Tuning a nanobody against peptidyl-prolyl cis-trans isomerase C

The starting design was a nanobody modelled against peptidyl-prolyl cis-trans isomerase C, with its CDR3 loop lying across the target and its framework joining in. The structures and binding effects here are all model predictions, and experiments might show otherwise.

Target: MSKAAARHILVATEAKCLDLKKQIENGTDFAELARKHSTCPSGKQGGALGTFGRGQMVPEFDQVVFSAPVGEVQMVQTQFGYHLVEVTHRAD

Starting nanobody: EVQLVESGGGLVQAGGSLRLFCAASGFTLSDYLTAWLRQAPGKRREWVALIKEDGTTYYADSVKDRFTISRDNAKNTVSLQMNSLKPEDTAIYFCARAEDVRPPLWGQGTQVTVSS

Computed backbone of the complex, before any changes:
């Protein structure tokens, strides 16, 4: 069964999400931004979600995590807002 | 049993107000991010208001300054005060407990109809 590890930041608006993405691209630490800005409980751990299998997360998130290149920050929208997502490890 | 139950929906004239309630059983609302979402005919379900564990609130631009989300920890409820209602606010309104990025716990929904 495929496994992945990822981290994410959830924010309420697309504008905020794009701003944070730009900051990460300019060298600001992902985990620091997650602690400051994420609306999800995982923000307290720098956005880390631990290891999980395919199908355990909401569909939009699952699709990205099991297809995106490891280490690339992606933007994905869910019903709760906008996420920055980085897959940190994947084993197919 | 863990569940969310919405109430307070109904028919209201444009410009009017309505208050929705979401009652939780089997868990403590203040341990979670709670959201109100709505689904208008032919549209996907989208969030309108969120309240974090620490009480911080967020609103979609379309409802900002008109809707207020609040939580009553003693009653284990979240409410949505909707003011200055418009026909485009017509939708089924859902309460949800967010599970980080896991599938959320949903309520059954309550219909809000705003007539002109």
């Amino acid at each position: 069964m495929s496994k992945a590890a990822a981290r994410h930041i959830l924010v309420a608006t697309e504008a905020k999400c794009l701003d944070l993405k730009k900051q990460i691209e300019n060298g600001t630490d992902f985990a620091e931004l997650a602690r400051k800005h994420s609306t999800c409980p995982s923000g307290k751990q720098g956005g880390a979600l631990g290891t999980f299998g395919r199908g355990q997360m909401v569909p939009e998130f699952d699709q990205v995590v099991f297809s995106a290149p490891v280490g690339e920050v992606q933007m994905v929208q869910t019903q709760f807002g906008y996420h920055l997502v980085e897959v940190t490890h994947r084993a197919d | 049993e863990v569940q969310l139950v919405e109430s307070g929906g109904g028919l209201v004239q444009a410009g009017g107000s309505l208050r929705l309630f979401c009652a939780a059983s089997g868990f403590t609302l203040s341990d979670y991010l709670t959201a109100w979402l709505r689904q208008a005919p032919g549209k996907r379900r989208e969030w309108v208001a969120l309240i974090k564990e620490d009480g911080t609130t967020y609103y979609a631009d379309s409802v900002k300054d008109r809707f207020t989300i609040s939580r009553d920890n003693a009653k284990n409820t979240v409410s949505l005060q909707m003011n200055s209602l418009k026909p485009e606010d017509t939708a089924i309104y859902f309460c949800a407990r967010a599970e980080d990025v896991r599938p959320p716990l949903w309520g059954q929904g309550t219909q809000v109809t705003v007539s002109s």

Residues are numbered sequentially along each chain, not by an antibody scheme. The binder's A35, L37, W47, A96, A98 and P104 gathered around the target's F80, while its L33, K52 and Y58 rested on the target's T39. In CDR3, V101 lay against the target's H8, L49, M57 and F61. Each mutant was made from the best design so far and compared with it.

The first mutant was Y58G+D100E. The binder's Y58 had touched the target's A12 and T39, and D100 had met C40 and hydrogen-bonded to H8 and S42. It ranked lower, with no reliable pose. Losing the ring and lengthening the acid could each have contributed.

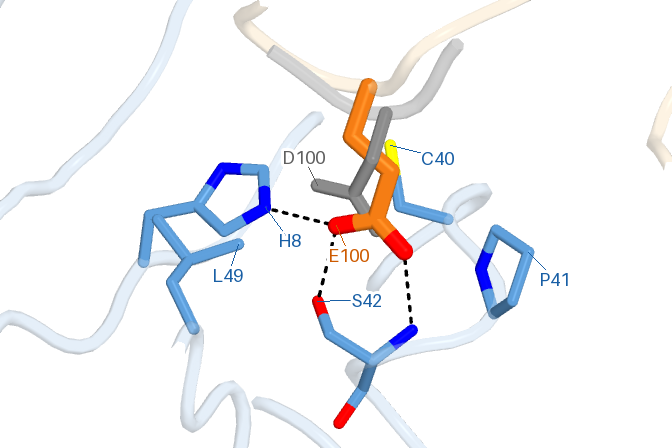
D100E near the target's H8, C40 and S42, with the old side chain gray, the new one orange and the target's residues blue. The close-ups each come from a single predicted structure, whose polar contacts are dashed; the text goes by what most predictions agree on, which may be fewer bonds.

L50M changed a CDR2 leucine that only grazed the target's F80. Computed binding went up, and the mutation was kept. The methionine settled against F80, perhaps because its flexible, unbranched chain reached the ring more easily. The gain came despite a lost salt bridge between the binder's R44 and the target's E60.

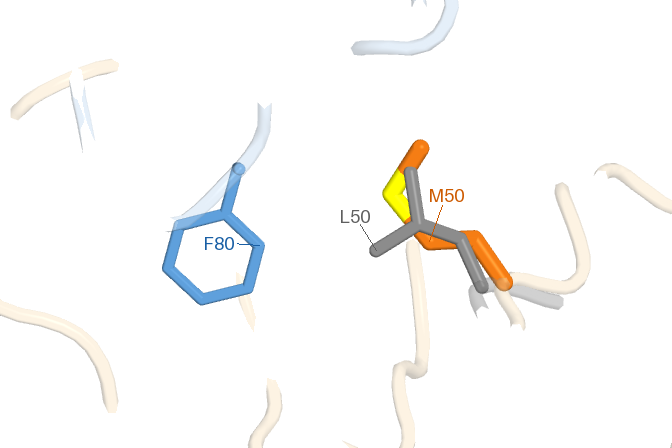
L50M beside the target's F80.

M50L+R102L restored that leucine and replaced an arginine resting on the target's M57. It was predicted to bind far worse and had no dependable pose. Since the starting design had docked with L50, suspicion fell on R102L.

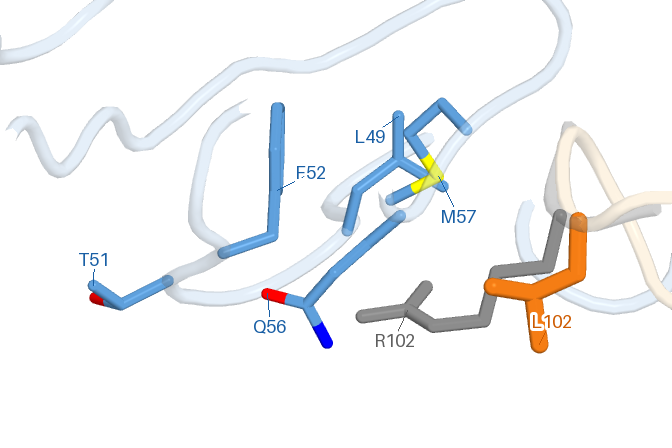
R102L near the target's F52, Q56 and M57.

R102W put tryptophan in place of the same arginine on the target's M57. The ranking was about unchanged, and arginine stayed. The ring touched the target's F52, Q56 and M57, and the binder's D100 picked up C40. A positive charge was apparently dispensable here, but broader packing brought no clear advantage.

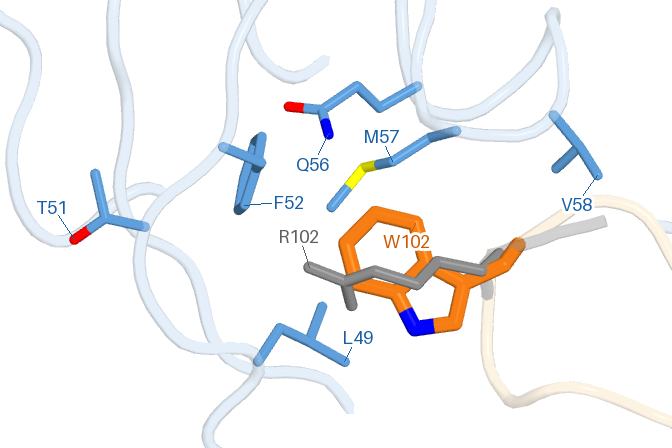
R102W with the target's F52, Q56 and M57.

Y32W+R102D enlarged a CDR1 tyrosine that brushed the target's P41 and reversed the charge of the arginine on M57. It underperformed badly in silico, and its placement was uncertain. A short acid may cover methionine poorly, though the tryptophan could also have been responsible.

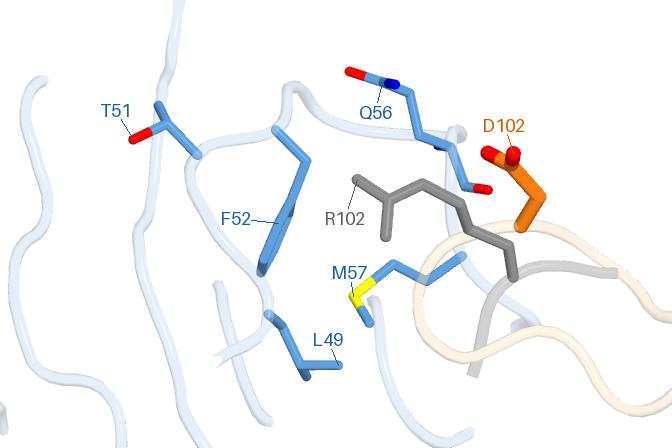
R102D near the target's L49, Q56 and M57.

L33D swapped the leucine on the target's T39 for aspartate. This was predicted to impair binding severely, and no convincing pose emerged. The site probably depended on leucine's shape and nonpolar surface, and burying a charge there would be costly.

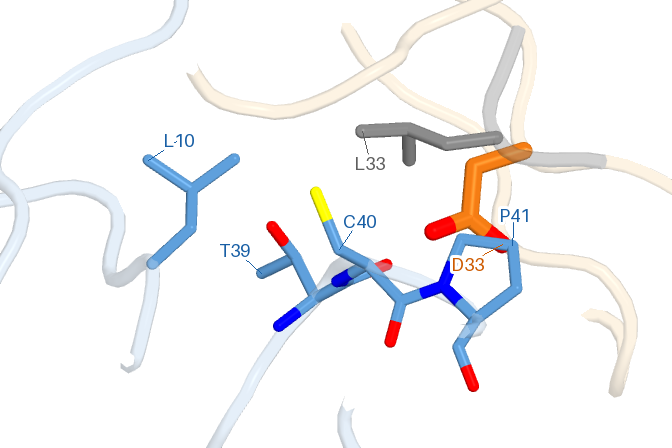
L33D, laid onto the earlier design's pose, near the target's T39, C40 and P41.

Next came K52Q+D100H. The binder's K52 had touched the target's T39 and hydrogen-bonded to the backbone of S38, while D100 now lay against L49. The mutant ranked far lower and could not be placed with confidence. Histidine may have fitted poorly in the small acid's space, but its effect was not separated from the glutamine's.

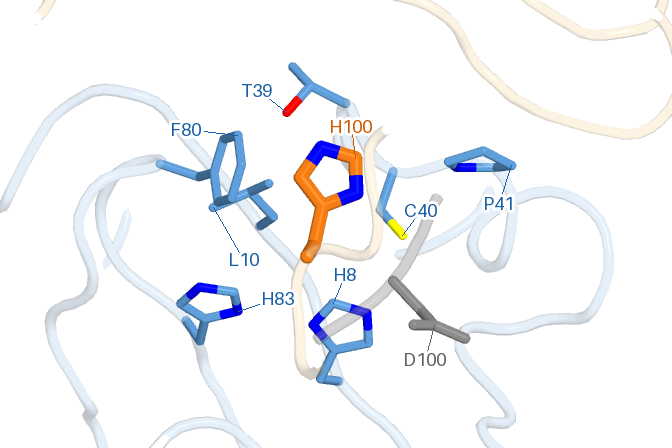
D100H near the target's H8, C40 and H83.

L33N+P103L replaced the leucine on the target's T39 and a CDR3 proline on M57. Computed binding fell steeply, leaving no trustworthy pose. A polar residue at binder position 33 echoed L33D, and removing the proline may also have loosened the loop.

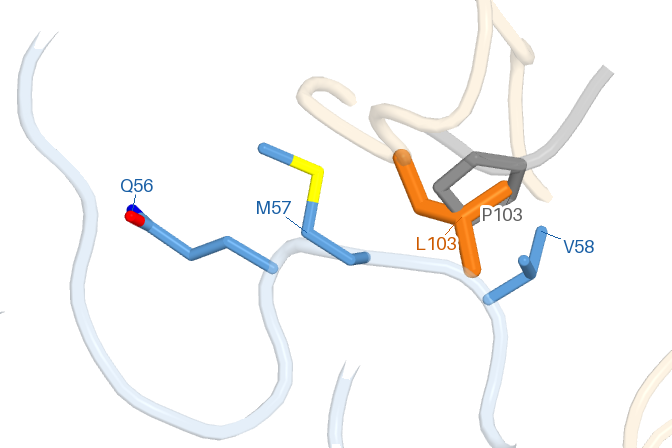
P103L beside the target's Q56, M57 and V58.

A96N+V101D+P104F changed two residues touching the target's F80, plus the valine that sat among H8, L49, M57 and F61 and made a backbone hydrogen bond to V58. It was predicted to bind much worse, with its docking unresolved. A charge in a largely nonpolar pocket and crowding around F80 were both plausible causes.

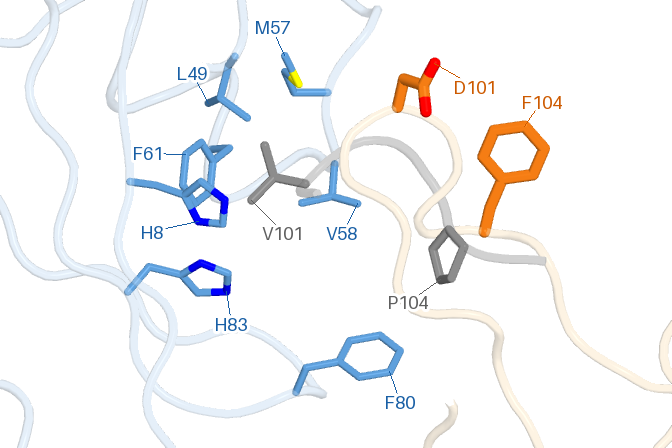
V101D and P104F, laid onto the earlier design's pose, near the target's M57, F61 and F80.

A35S+A96T+R102M altered two alanines on the target's F80 and the arginine on M57. It ranked much lower and lacked a credible pose. Hydroxyl groups may have been unwelcome beside the phenyl ring, although the methionine could not be cleared of blame.

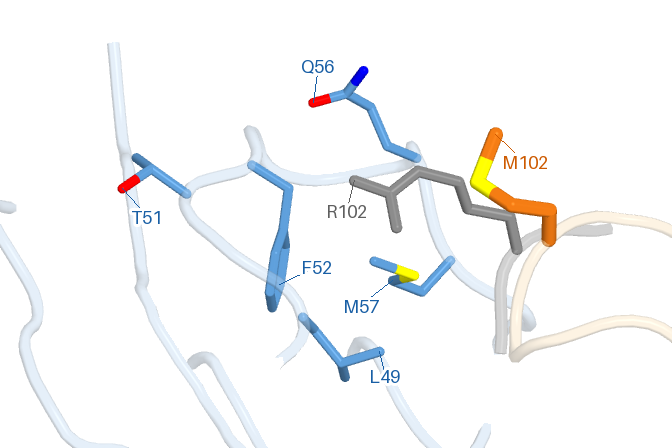
R102M near the target's F52, Q56 and M57.

P103R changed only the proline on the target's M57. Computed binding dropped sharply, and the model found no firm placement. Proline restricts the backbone while offering a compact nonpolar surface, and arginine probably supplied neither benefit.

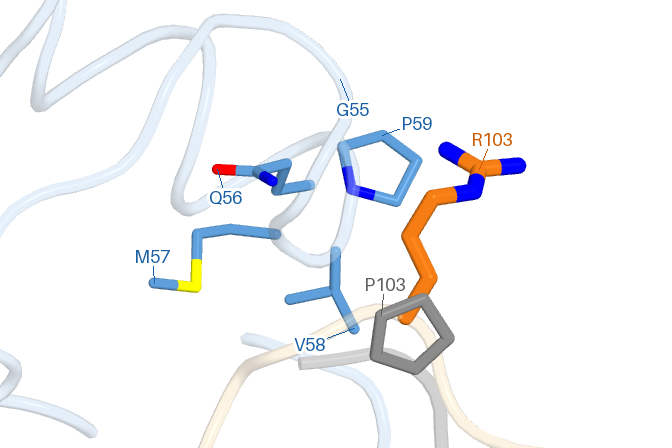
P103R near the target's Q56, M57 and V58.

T56I+A98V+V101A combined a CDR2 threonine that had no lasting target contact, an alanine on the target's F80 and the valine in the pocket by F61. It strongly outperformed the best design so far in silico, and all three mutations were carried forward. The binder's I56 still made no persistent contact, V98 pressed on F80, and A101 kept only F61 and the backbone bond to the target's V58. Nearby, D100 gained packing against the target's H8, and R102 hydrogen-bonded to the backbone of L49. More bulk at binder position 98 and less at 101 may have seated the loop better, but no mutation was tested alone.

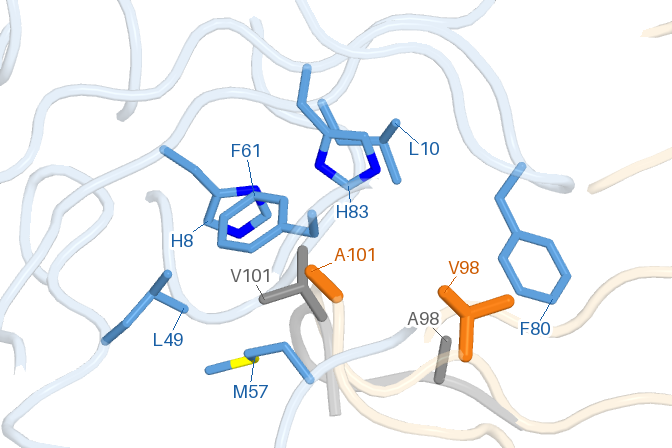
V101A and A98V with the target's H8, M57, F61 and F80.

R102Y+P104W replaced that arginine, bonded to the target's L49 and resting on M57, and the proline on F80. The pair was predicted to impair binding heavily and gave no reliable pose. Tryptophan had been tolerated at binder position 102 in an earlier background, so bulk at 104 seemed the likelier problem, though the arginine's new bond may have mattered too.

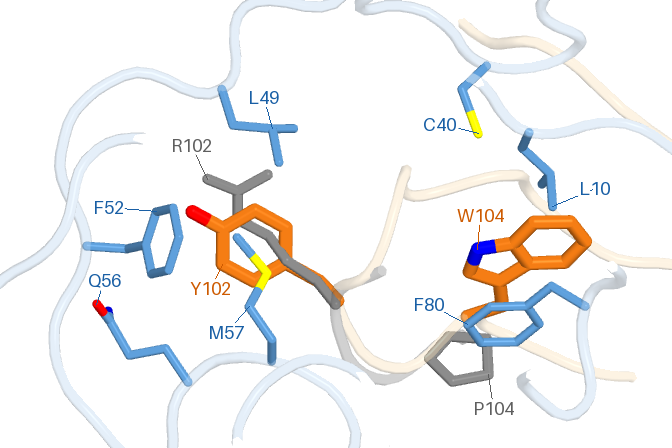
R102Y and P104W near the target's L49, M57 and F80.

Y32R+L33I changed the tyrosine skimming the target's P41 and the leucine on T39. It ranked far lower. R32 found no stable partner, and I33 lay on the target's C40 and P41 instead of T39. The binder's M50 gained contact with F80 and D100 bonded to the backbone of the target's S42, but R102 lost its bond to L49. Even a leucine isomer may have shifted the fit, although the arginine confounded that reading.

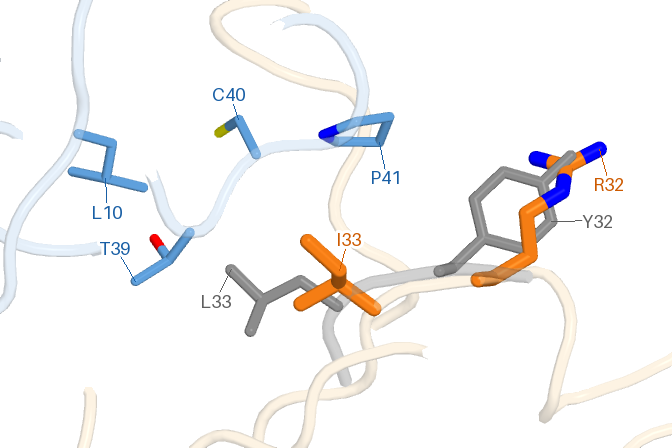
L33I and Y32R near the target's T39, C40 and P41.

Y32I+Y58G+P103R removed the binder's tyrosines by the target's P41 and T39, along with the proline now on M57 and V58. It was predicted to bind far worse. Neither I32 nor G58 held a contact, while R103 hydrogen-bonded to the backbone at the target's G55 and Q56. The binder's M50 reached T39, but A35 and A96 lost F80. The new polar bonds apparently could not offset the lost packing.

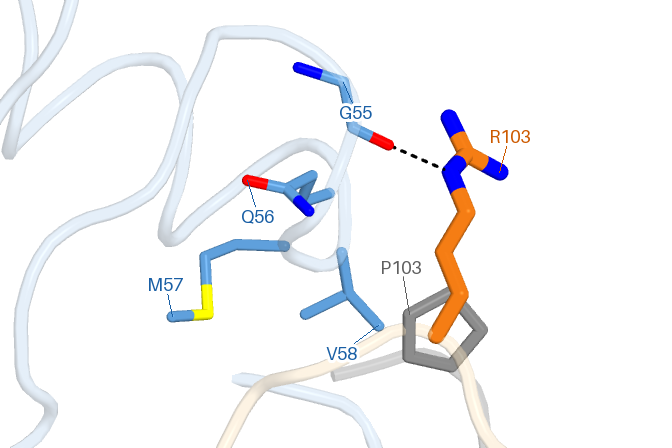
P103R with the target's G55, Q56, M57 and V58.

K52S+E53D shortened two CDR2 residues: the lysine contacting the target's S38 and T39, and a glutamate that by then formed a salt bridge with the target's K44. Computed binding went up, and both mutations were kept. S52 only brushed T39, while D53 retained the salt bridge and nestled against P41. The binder's D54 also paired with the target's K44. Removing a positive charge and shortening the acid may together have drawn the loop toward that lysine.

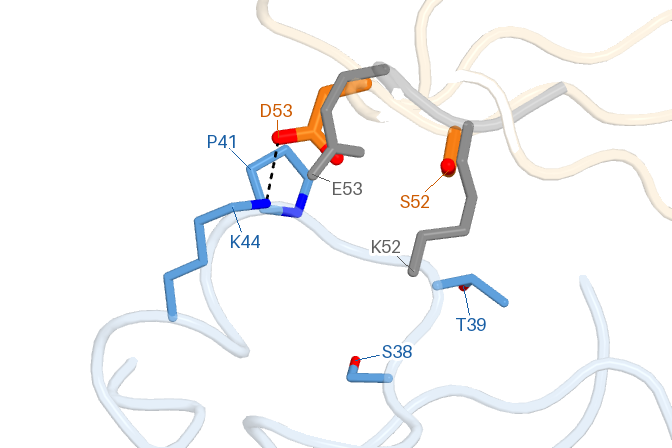
E53D and K52S near the target's S38, T39, P41 and K44.

That mutant was the best overall. It carried L50M+K52S+E53D+T56I+A98V+V101A, ranked far higher than the start and had a confidently predicted interface.

Final nanobody: EVQLVESGGGLVQAGGSLRLFCAASGFTLSDYLTAWLRQAPGKRREWVAMISDDGITYYADSVKDRFTISRDNAKNTVSLQMNSLKPEDTAIYFCARVEDARPPLWGQGTQVTVSS

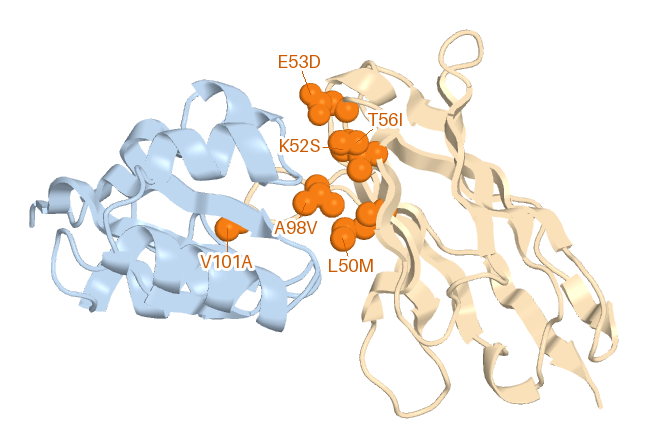
The final complex, with the target pale blue, the binder pale orange and the side chains that differ from the start as orange spheres.

The predictions favor a snug nonpolar enclosure for the target's F80, formed by the binder's A35, L37, W47, A96, V98, P104 and W106. Methionine helped at binder position 50, though its contact with F80 did not persist. The target's T39 suits the binder's L33 and Y58, and its K44 suits short acids at binder positions 53 and 54. Along CDR3, the models favor D100 hydrogen-bonding to the target's H8 and S42, a small nonpolar residue at 101 meeting F61 and the backbone of V58, and R102 and P103 covering M57.

The clearest things to avoid in the binder are aspartate at 33 and arginine at 103, each very damaging alone in silico. More tentatively, since these came only in combinations, the predictions disfavor polar groups beside the target's F80 and, in the binder, large rings at 104, a charge at 101, and replacing Y32, Y58 or D100.